Target, ribonuclease HI from Hyphomicrobiales: MRIVVHTDGSCLHNPGPGGWGAIVCFWDGDTLIERVELSDADLATTNNKMELSAAIVALQHIRGLPHFHPSTPITIISDSQYVVNGATTWLPNWVRNGWRSSDKKPVKNQDLWKAFEFAAAGLSLAFEWVKGHSGNPDNEAADALARATVERLLARA

Starting nanobody, numbered sequentially along the chain: QVQLVESGGGLVQAGGSLRLSCAASGFTSDVYFSHWYRQAPGKEREWVAAIYFLLNSTHYADSVKGRFTISRDNAKNTVYLQMNSLKPEDTAVYYCNVVARDSGGYASRYWGQGTQVTVSA

Predicted complex (target, then binder):
């Protein structure tokens, strides 16, 4: 079994109302065994926070599964260079240097990145960047989920 | 030592309500997220709801959306599952879990003993 996560996040006015979507797909070879949709919205957020939140919540959901084994391959597919570069390049350095950026100031969104580090610890995790709005069907599905949840939040306001 | 104590189960008529509690103790650091699961006789354990503390985000299985609400009380380190409009199909043992950092710094999953919910027709 392997797990593929499609994530997307958006934010109106940035900062402002935003939302995120995550689609967690469980594969056995070429057979889709299960598909889970996760989404939420926030009245006051940013694009980067929403993109990162999608990845965090997807991993937290996976870790809570009764029969999940950490060696299960997980791929997170994202159109966010912030999330992909952060997780693959910046995070190892931040953990090593006590969570300081290159100019020795505190890392932005440090609490979210710490939550990501916790959720990702010990997992067989890979990232794949995809170009946004390129017609990728699974990224488009995550985008649609993110937009739908923001629309529902604003309709209740 | 981490402990989870579940309570609030019982017998209720269809259409009734119950509130389950999952009280956590013994954590030395952040409790990052909690899930509720249920297991009916002869069935696999089924995910019900999740709460992600830092993000203040809640999620539900399709079968319970609009009827169940997961929440937390940070001061009491307790997670609640408010179950409304209960159906006989909701009859199960309900389990909470918490994923928290263990003494070695790794994410570890902790389970409660479960609480029985029985919904009569």

All structures and outcomes here are computed predictions of the interface, and none comes from an experiment.

## Mutant 1: F33L + Y52H

In the starting nanobody, our first parent, Phe33 of CDR1 rests against the target's Gln60, Arg63 and Phe118. Tyr52 of CDR2 lies along Val57, Gln60 and His61 on a target helix.

With both replaced, predicted affinity falls sharply. The mutant has no reliable pose, so its contacts are unknown. Smaller side chains may cover the helix less well, but either replacement could be responsible.

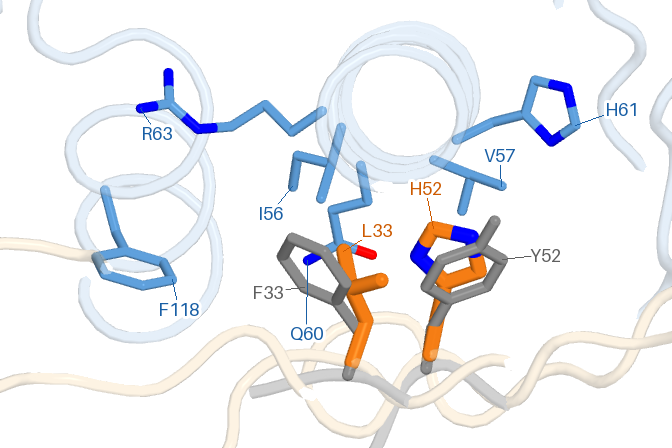
F33L + Y52H overlaid on the parent's pose near the target's Gln60, His61 and Phe118, with old side chains gray, new ones orange and target residues blue. The close-ups each come from a single predicted structure, whose polar contacts are dashed; the text counts only contacts that most of the models share.

## Mutant 2: L55A + R109F

The parent's Leu55, in CDR2, touches the target's Ser53 and Ile56. Arg109, in CDR3, hydrogen-bonds to the target backbone at Arg63, Leu65 and Pro66, where a helix gives way to a loop.

The modelled interaction gets much weaker, and no dependable pose emerges. Alanine offers less hydrophobic surface and a phenylalanine side chain cannot donate hydrogen bonds, so both are plausible causes.

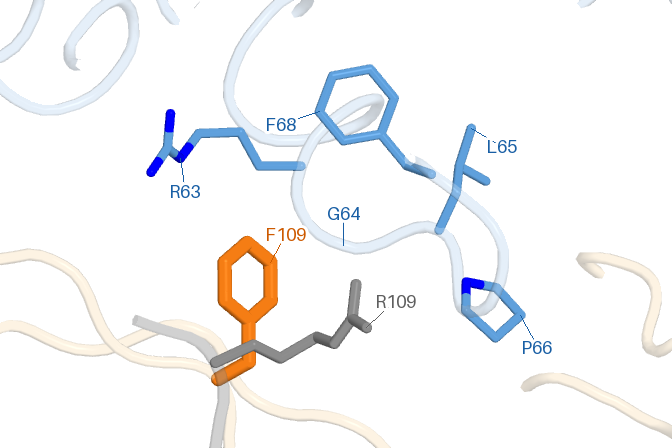
R109F beside the target's Arg63, Gly64, Leu65 and Pro66.

## Mutant 3: S108Y

Ser108 sits in the nanobody's CDR3 and makes no lasting contact with the target.

The tyrosine mutant is a far poorer predicted binder, with an uncertain placement. Lost contacts cannot explain this. The large ring might disturb the shape of CDR3, whose neighboring residues do touch the target.

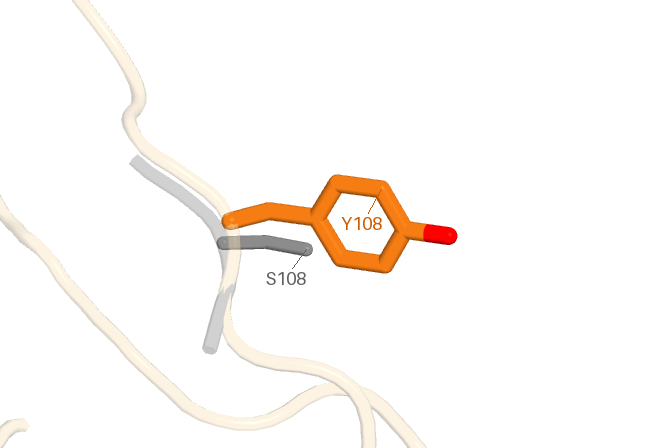
S108Y, with no target residue near enough to draw.

## Mutant 4: S57H + A100Y

Ser57 of CDR2 hydrogen-bonds to Asp40 on a target strand, while Ala100 of CDR3 only grazes the target's Phe118.

Predicted affinity falls steeply, and the complex has no trustworthy pose. Both replacements put a ring where a small side chain stood, so crowding at either site is possible.

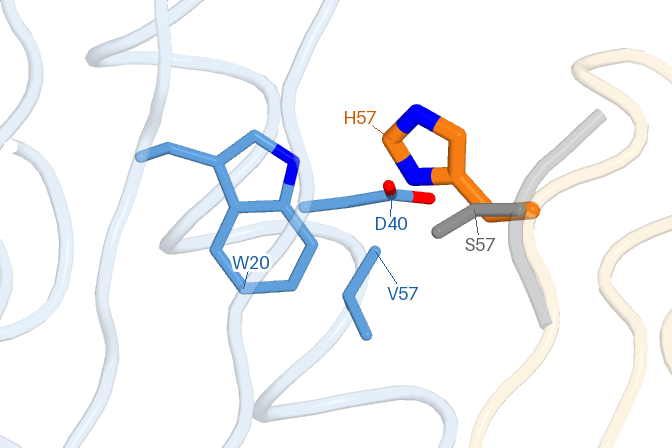
S57H overlaid on the parent's pose near the target's Trp20, Asp40 and Val57.

## Mutant 5: F33L + L54F

Binder Phe33 contacts the target's Gln60, Arg63 and Phe118. Leu54, in CDR2, leans on Asp111 and Leu112 of a target helix.

This pair makes the modelled interaction much weaker and leaves the pose unresolved. F33L has now appeared in two weakened mutants, but never alone, so we cannot separate its effect from that of the added bulk at position 54.

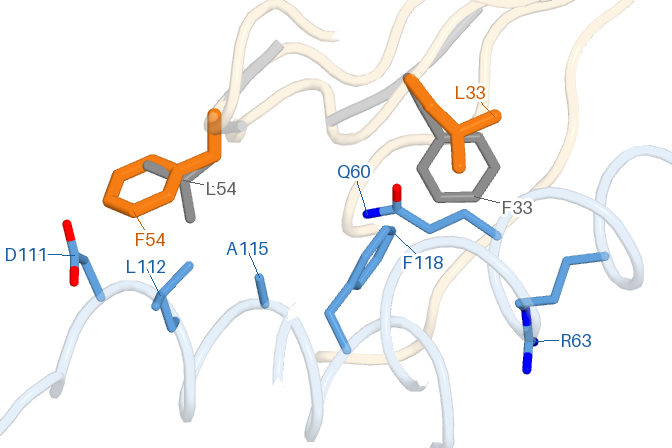
F33L + L54F overlaid on the parent's pose near the target's Gln60, Asp111, Leu112 and Phe118.

## Mutant 6: V99Q

Val99, in the parent's CDR3, sits against the ring of the target's Phe118.

Glutamine here gives a poorer predicted binder, with no convincing pose. Since this is a single replacement, the cause lies at position 99. An aromatic surface probably suits compact, nonpolar valine better than a longer side chain whose amide needs hydrogen-bond partners.

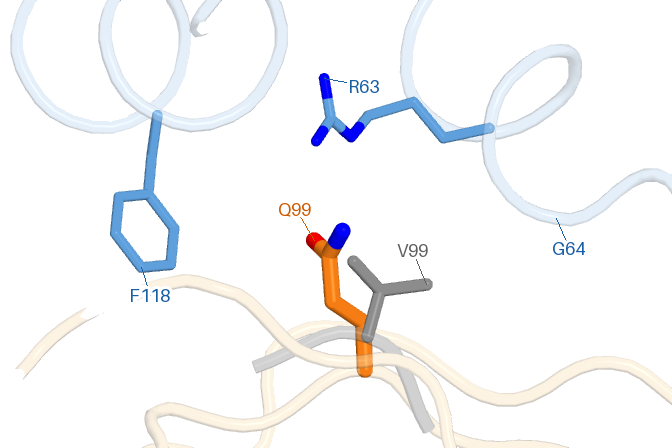
V99Q near the target's Arg63, Gly64 and Phe118.

## Mutant 7: Y32R + F33T

These neighboring CDR1 aromatics both touch the target's Phe118, and Phe33 also reaches Gln60 and Arg63.

Predicted affinity falls a long way, and the new contacts cannot be assigned. Removing both rings may leave Phe118 poorly covered, and Arg32 brings a positive charge toward a region that already holds the target's Arg63.

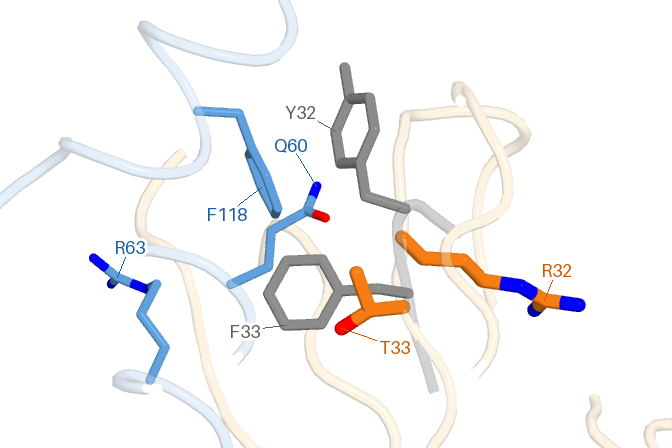
Y32R + F33T near the target's Gln60, Arg63 and Phe118.

## Mutant 8: R101K + A107S

In CDR3, Arg101 forms a salt bridge with the target's Glu117 and lies against Phe118. Ala107 touches the target's Arg63 and Phe118.

The result is a much poorer predicted binder without a settled pose. Lysine keeps the charge but lacks arginine's flat guanidinium group, while serine adds a hydroxyl beside an aromatic ring. Either could spoil the packing around Phe118.

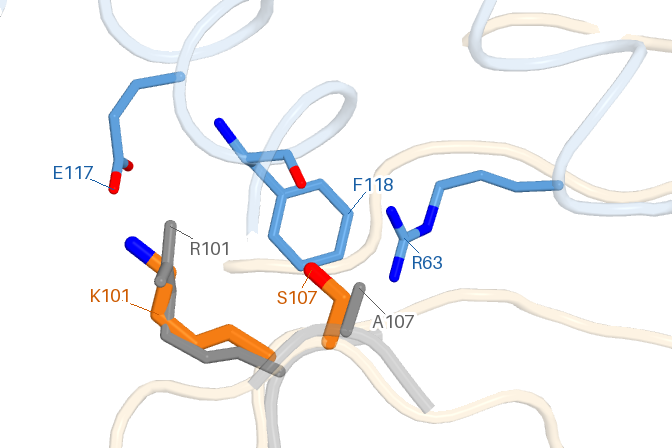
R101K + A107S overlaid on the parent's pose near the target's Arg63, Glu117 and Phe118.

## Mutant 9: S29E + R101P

Ser29 of CDR1 has no persistent target contact, whereas binder Arg101 meets the target's Glu117 and Phe118.

The modelled interaction becomes far weaker, and the nanobody cannot be placed with confidence. Proline removes arginine's reach and restricts the CDR3 backbone, which could explain the loss, although Glu29 may also contribute.

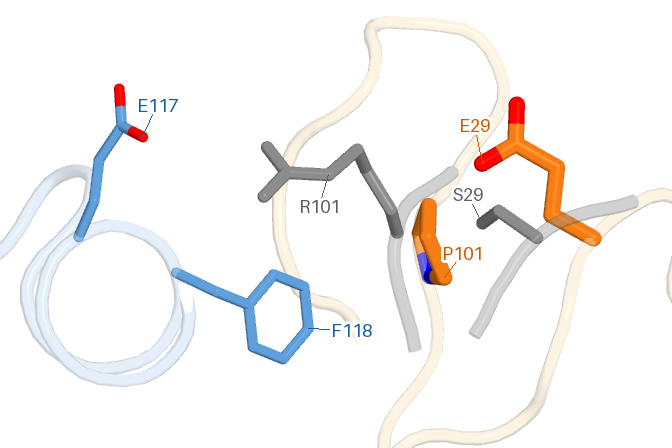
S29E + R101P, with the target's Glu117 and Phe118.

## Mutant 10: A107P + R109N

Both positions are in CDR3. Ala107 lies against the target's Arg63 and Phe118, and Arg109 hydrogen-bonds to the backbone of Arg63, Leu65 and Pro66 while touching Gly64 and Pro66.

Predicted affinity rises, and this mutant becomes the parent. Pro107 keeps alanine's contacts and extends to the target's Ala121, while Asn109 retains only the bond to the Arg63 backbone. Elsewhere, binder Tyr32 loses contact with Phe118, and binder His35 and Asn97 with Gly64.

Proline may add nonpolar packing and stiffen the loop enough to outweigh these losses, but neither replacement is tested alone.

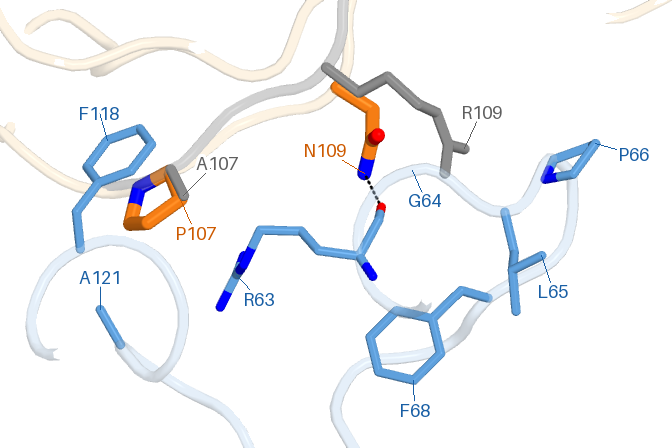
A107P + R109N near the target's Arg63, Pro66, Phe118 and Ala121.

## Mutant 11: Y52G + R101W

In the new parent, Tyr52 covers the target's Val57 and Gln60, and Arg101 still engages Glu117 and Phe118.

This mutant is a far poorer predicted binder and yields no reliable pose. Glycine probably leaves a gap over the helix, while tryptophan trades a flexible, charged side chain for a rigid, bulky one. Their effects cannot be separated.

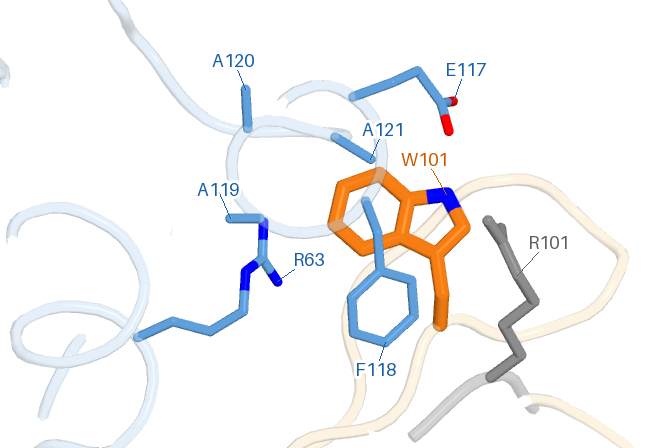
R101W overlaid on the parent's pose near the target's Arg63, Glu117 and Phe118.

## Mutant 12: H35T + V99K

His35 of CDR1 hydrogen-bonds to the backbone of the target's Gln60. Binder Val99 now touches both Arg63 and Phe118.

Predicted affinity falls heavily, leaving the pose in doubt. Threonine may be too short to make histidine's bond. Lysine puts a charge beside the target's Arg63 and, like glutamine earlier, may be too long and polar for position 99.

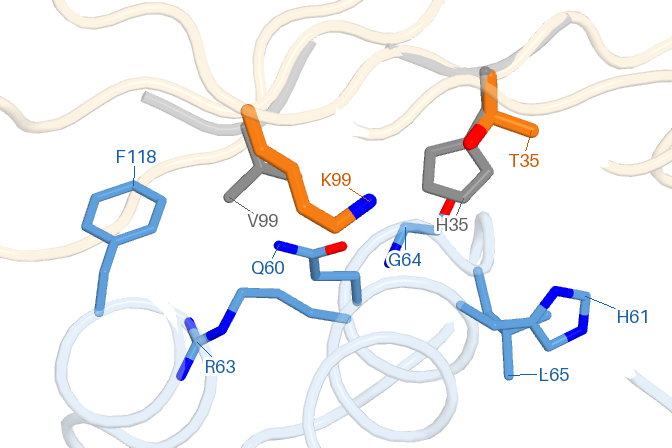
H35T + V99K overlaid on the parent's pose near the target's Gln60, Arg63 and Phe118.

## Mutant 13: S57T

In the current parent, Ser57 of CDR2 only brushes the target's Asp40.

With threonine, the modelled interaction gets stronger, so S57T joins A107P + R109N in the parent. Thr57 both hydrogen-bonds to Asp40 and packs against it. Its extra methyl group probably adds contact and helps orient the hydroxyl.

Elsewhere, binder Tyr32 regains Phe118, Val99 leaves Arg63, and Arg101 loses its salt bridge to Glu117. That bridge therefore appears dispensable.

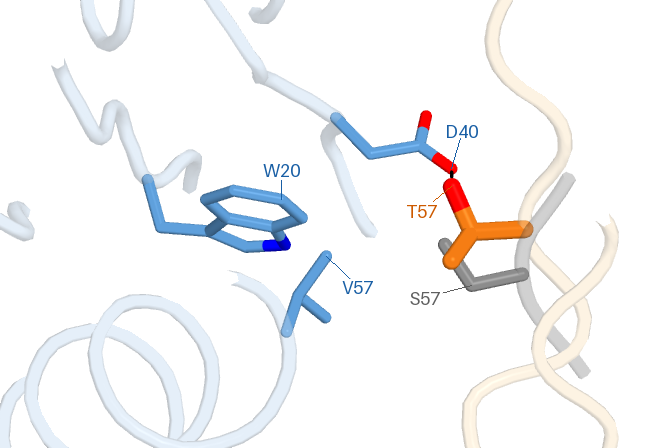
S57T beside the target's Trp20, Asp40 and Val57.

## Mutant 14: F33Y + N56Y

Binder Phe33 still touches the target's Gln60, Arg63 and Phe118, and Asn56 of CDR2 makes only glancing contact with Asp40.

Here predicted affinity falls sharply. Tyr33 keeps Gln60 but loses Arg63 and Phe118, and Tyr56 remains only marginally in touch with Asp40. Binder Leu54 picks up the target's Ala115 and Val99 regains Arg63. Position 33 may lack room for the added hydroxyl, though Tyr56 could also be at fault.

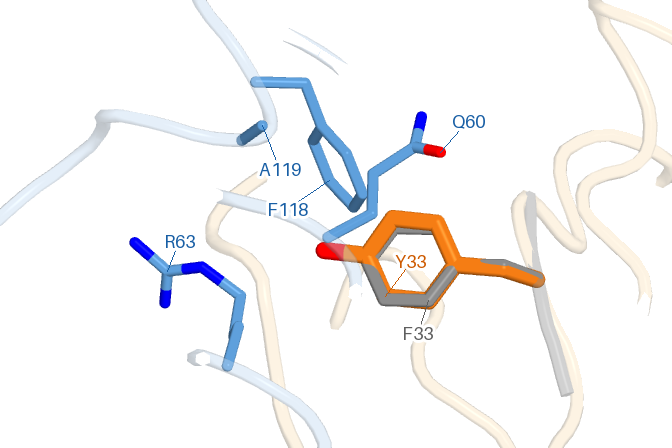
F33Y near the target's Gln60, Arg63 and Phe118.

## Mutant 15: Y52F

Binder Tyr52 lies across the target's Val57, Gln60 and His61. This replacement removes only its hydroxyl.

The modelled interaction gets much weaker. Phe52 stays on Val57 and Gln60 but loses His61, and the return of the salt bridge from binder Arg101 to Glu117 does not compensate. The hydroxyl probably provides a polar anchor near His61, which the histidine and glycine tried earlier would also struggle to supply.

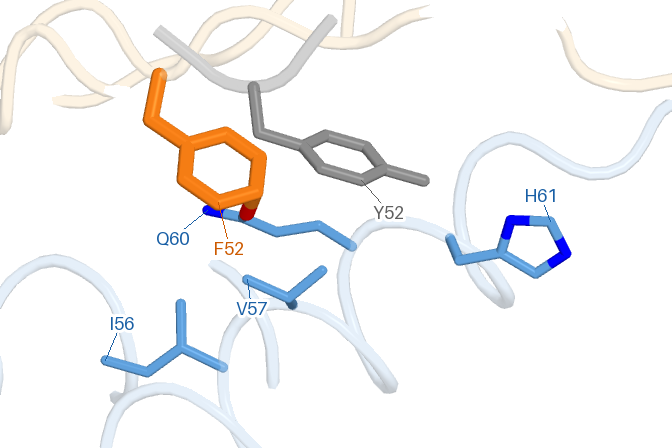
Y52F beside the target's Val57, Gln60 and His61.

## Mutant 16: Y32F + V99Q

The parent's Tyr32 and Val99 both rest on the target's Phe118.

Together the replacements make a much poorer predicted binder, with no dependable pose. V99Q was already unfavorable alone in the starting design, so it is the likelier cause. The value of the Tyr32 hydroxyl remains unknown.

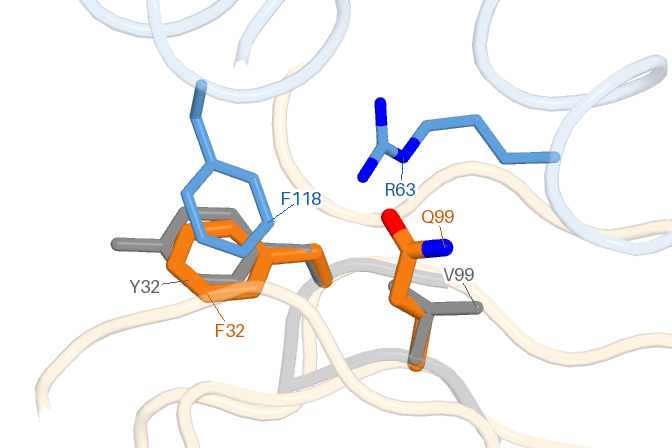
Y32F + V99Q near the target's Arg63 and Phe118.

## Mutant 17: L54I + L55I

In CDR2, Leu54 now only skims the target's Asp111, Leu112 and Ala115, while Leu55 contacts Ser53 and Ile56.

Predicted affinity is essentially unchanged, and the parent is kept. Ile54 settles against Ala115, and Ile55 adds the target's Val57 to leucine's contacts. These helical surfaces seem to accept either branching pattern when size and hydrophobicity are preserved.

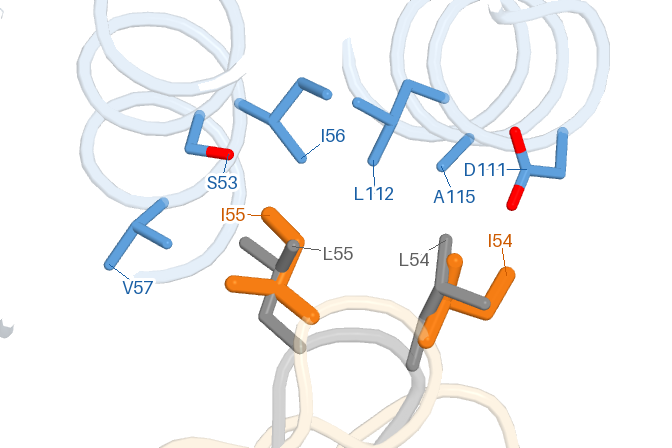
L54I + L55I near the target's Ser53, Ile56, Val57 and Ala115.

## Mutant 18: F33G + N109K

Binder Phe33 lies against the target's Gln60, Arg63 and Phe118, and Asn109 hydrogen-bonds to the Arg63 backbone.

Predicted affinity rises greatly, and both replacements are carried forward. Gly33 makes no stable contact, while Lys109 lies against the target's Gly64 and hydrogen-bonds to the Leu65 backbone. Binder Glu44 gains a hydrogen bond to His67, Asn97 recovers its bond to the Gly64 backbone, and Val99 touches Arg63 again.

Lysine's length and positive charge plausibly suit the carbonyls at the helix end, and removing the ring may let the nanobody settle differently. Neither can take sole credit, but Phe33 is evidently not required in this combination.

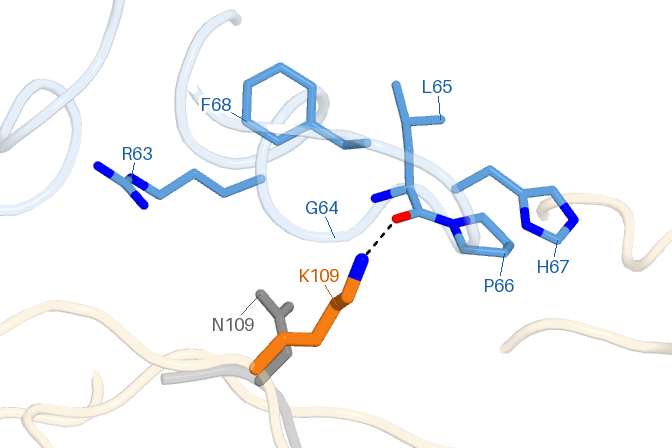
N109K beside the target's Arg63, Gly64, Leu65 and His67.

## What the target wants

Mutant 18 is the best design overall, a far better predicted binder than the start, with a confidently modelled interface. It differs by F33G + S57T + A107P + R109K.

Final sequence: QVQLVESGGGLVQAGGSLRLSCAASGFTSDVYGSHWYRQAPGKEREWVAAIYFLLNTTHYADSVKGRFTISRDNAKNTVYLQMNSLKPEDTAVYYCNVVARDSGGYPSKYWGQGTQVTVSA

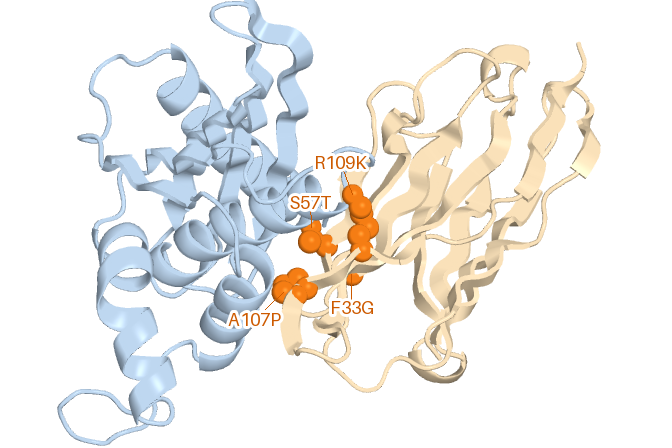
The final complex, with the target pale blue, the binder pale orange and side chains that differ from the start as orange spheres.

Around the target's Phe118, the predictions favor close packing from binder Tyr32, Val99, Arg101 and Pro107, with a compact nonpolar side chain at 99. Along the target helix from Ser53 to His61, they favor an aliphatic residue at binder position 55 and tyrosine at 52, which in the final design hydrogen-bonds to the His61 backbone. Binder Leu54 covers the nearby Asp111 and Leu112.

The target backbone from Gln60 to Leu65 calls for hydrogen-bonding partners, supplied by binder His35, Tyr37, Asn97 and Lys109. On the target's strands, Asp40 favors the small hydroxyl-bearing Thr57, with binder His59 against Trp20 and Leu38. Framework Trp47 and Trp111 cover the target's His61 and Pro66, although neither was varied.

The clearest things to avoid, according to the predictions, are removing the hydroxyl at binder position 52, placing a long polar side chain at 99, and putting tyrosine at 108. Replacing Arg101 or adding rings at 54, 56, 57 or 100 also looks risky, though that evidence comes only from paired replacements. At position 33, the predictions favor glycine when it accompanies Lys109.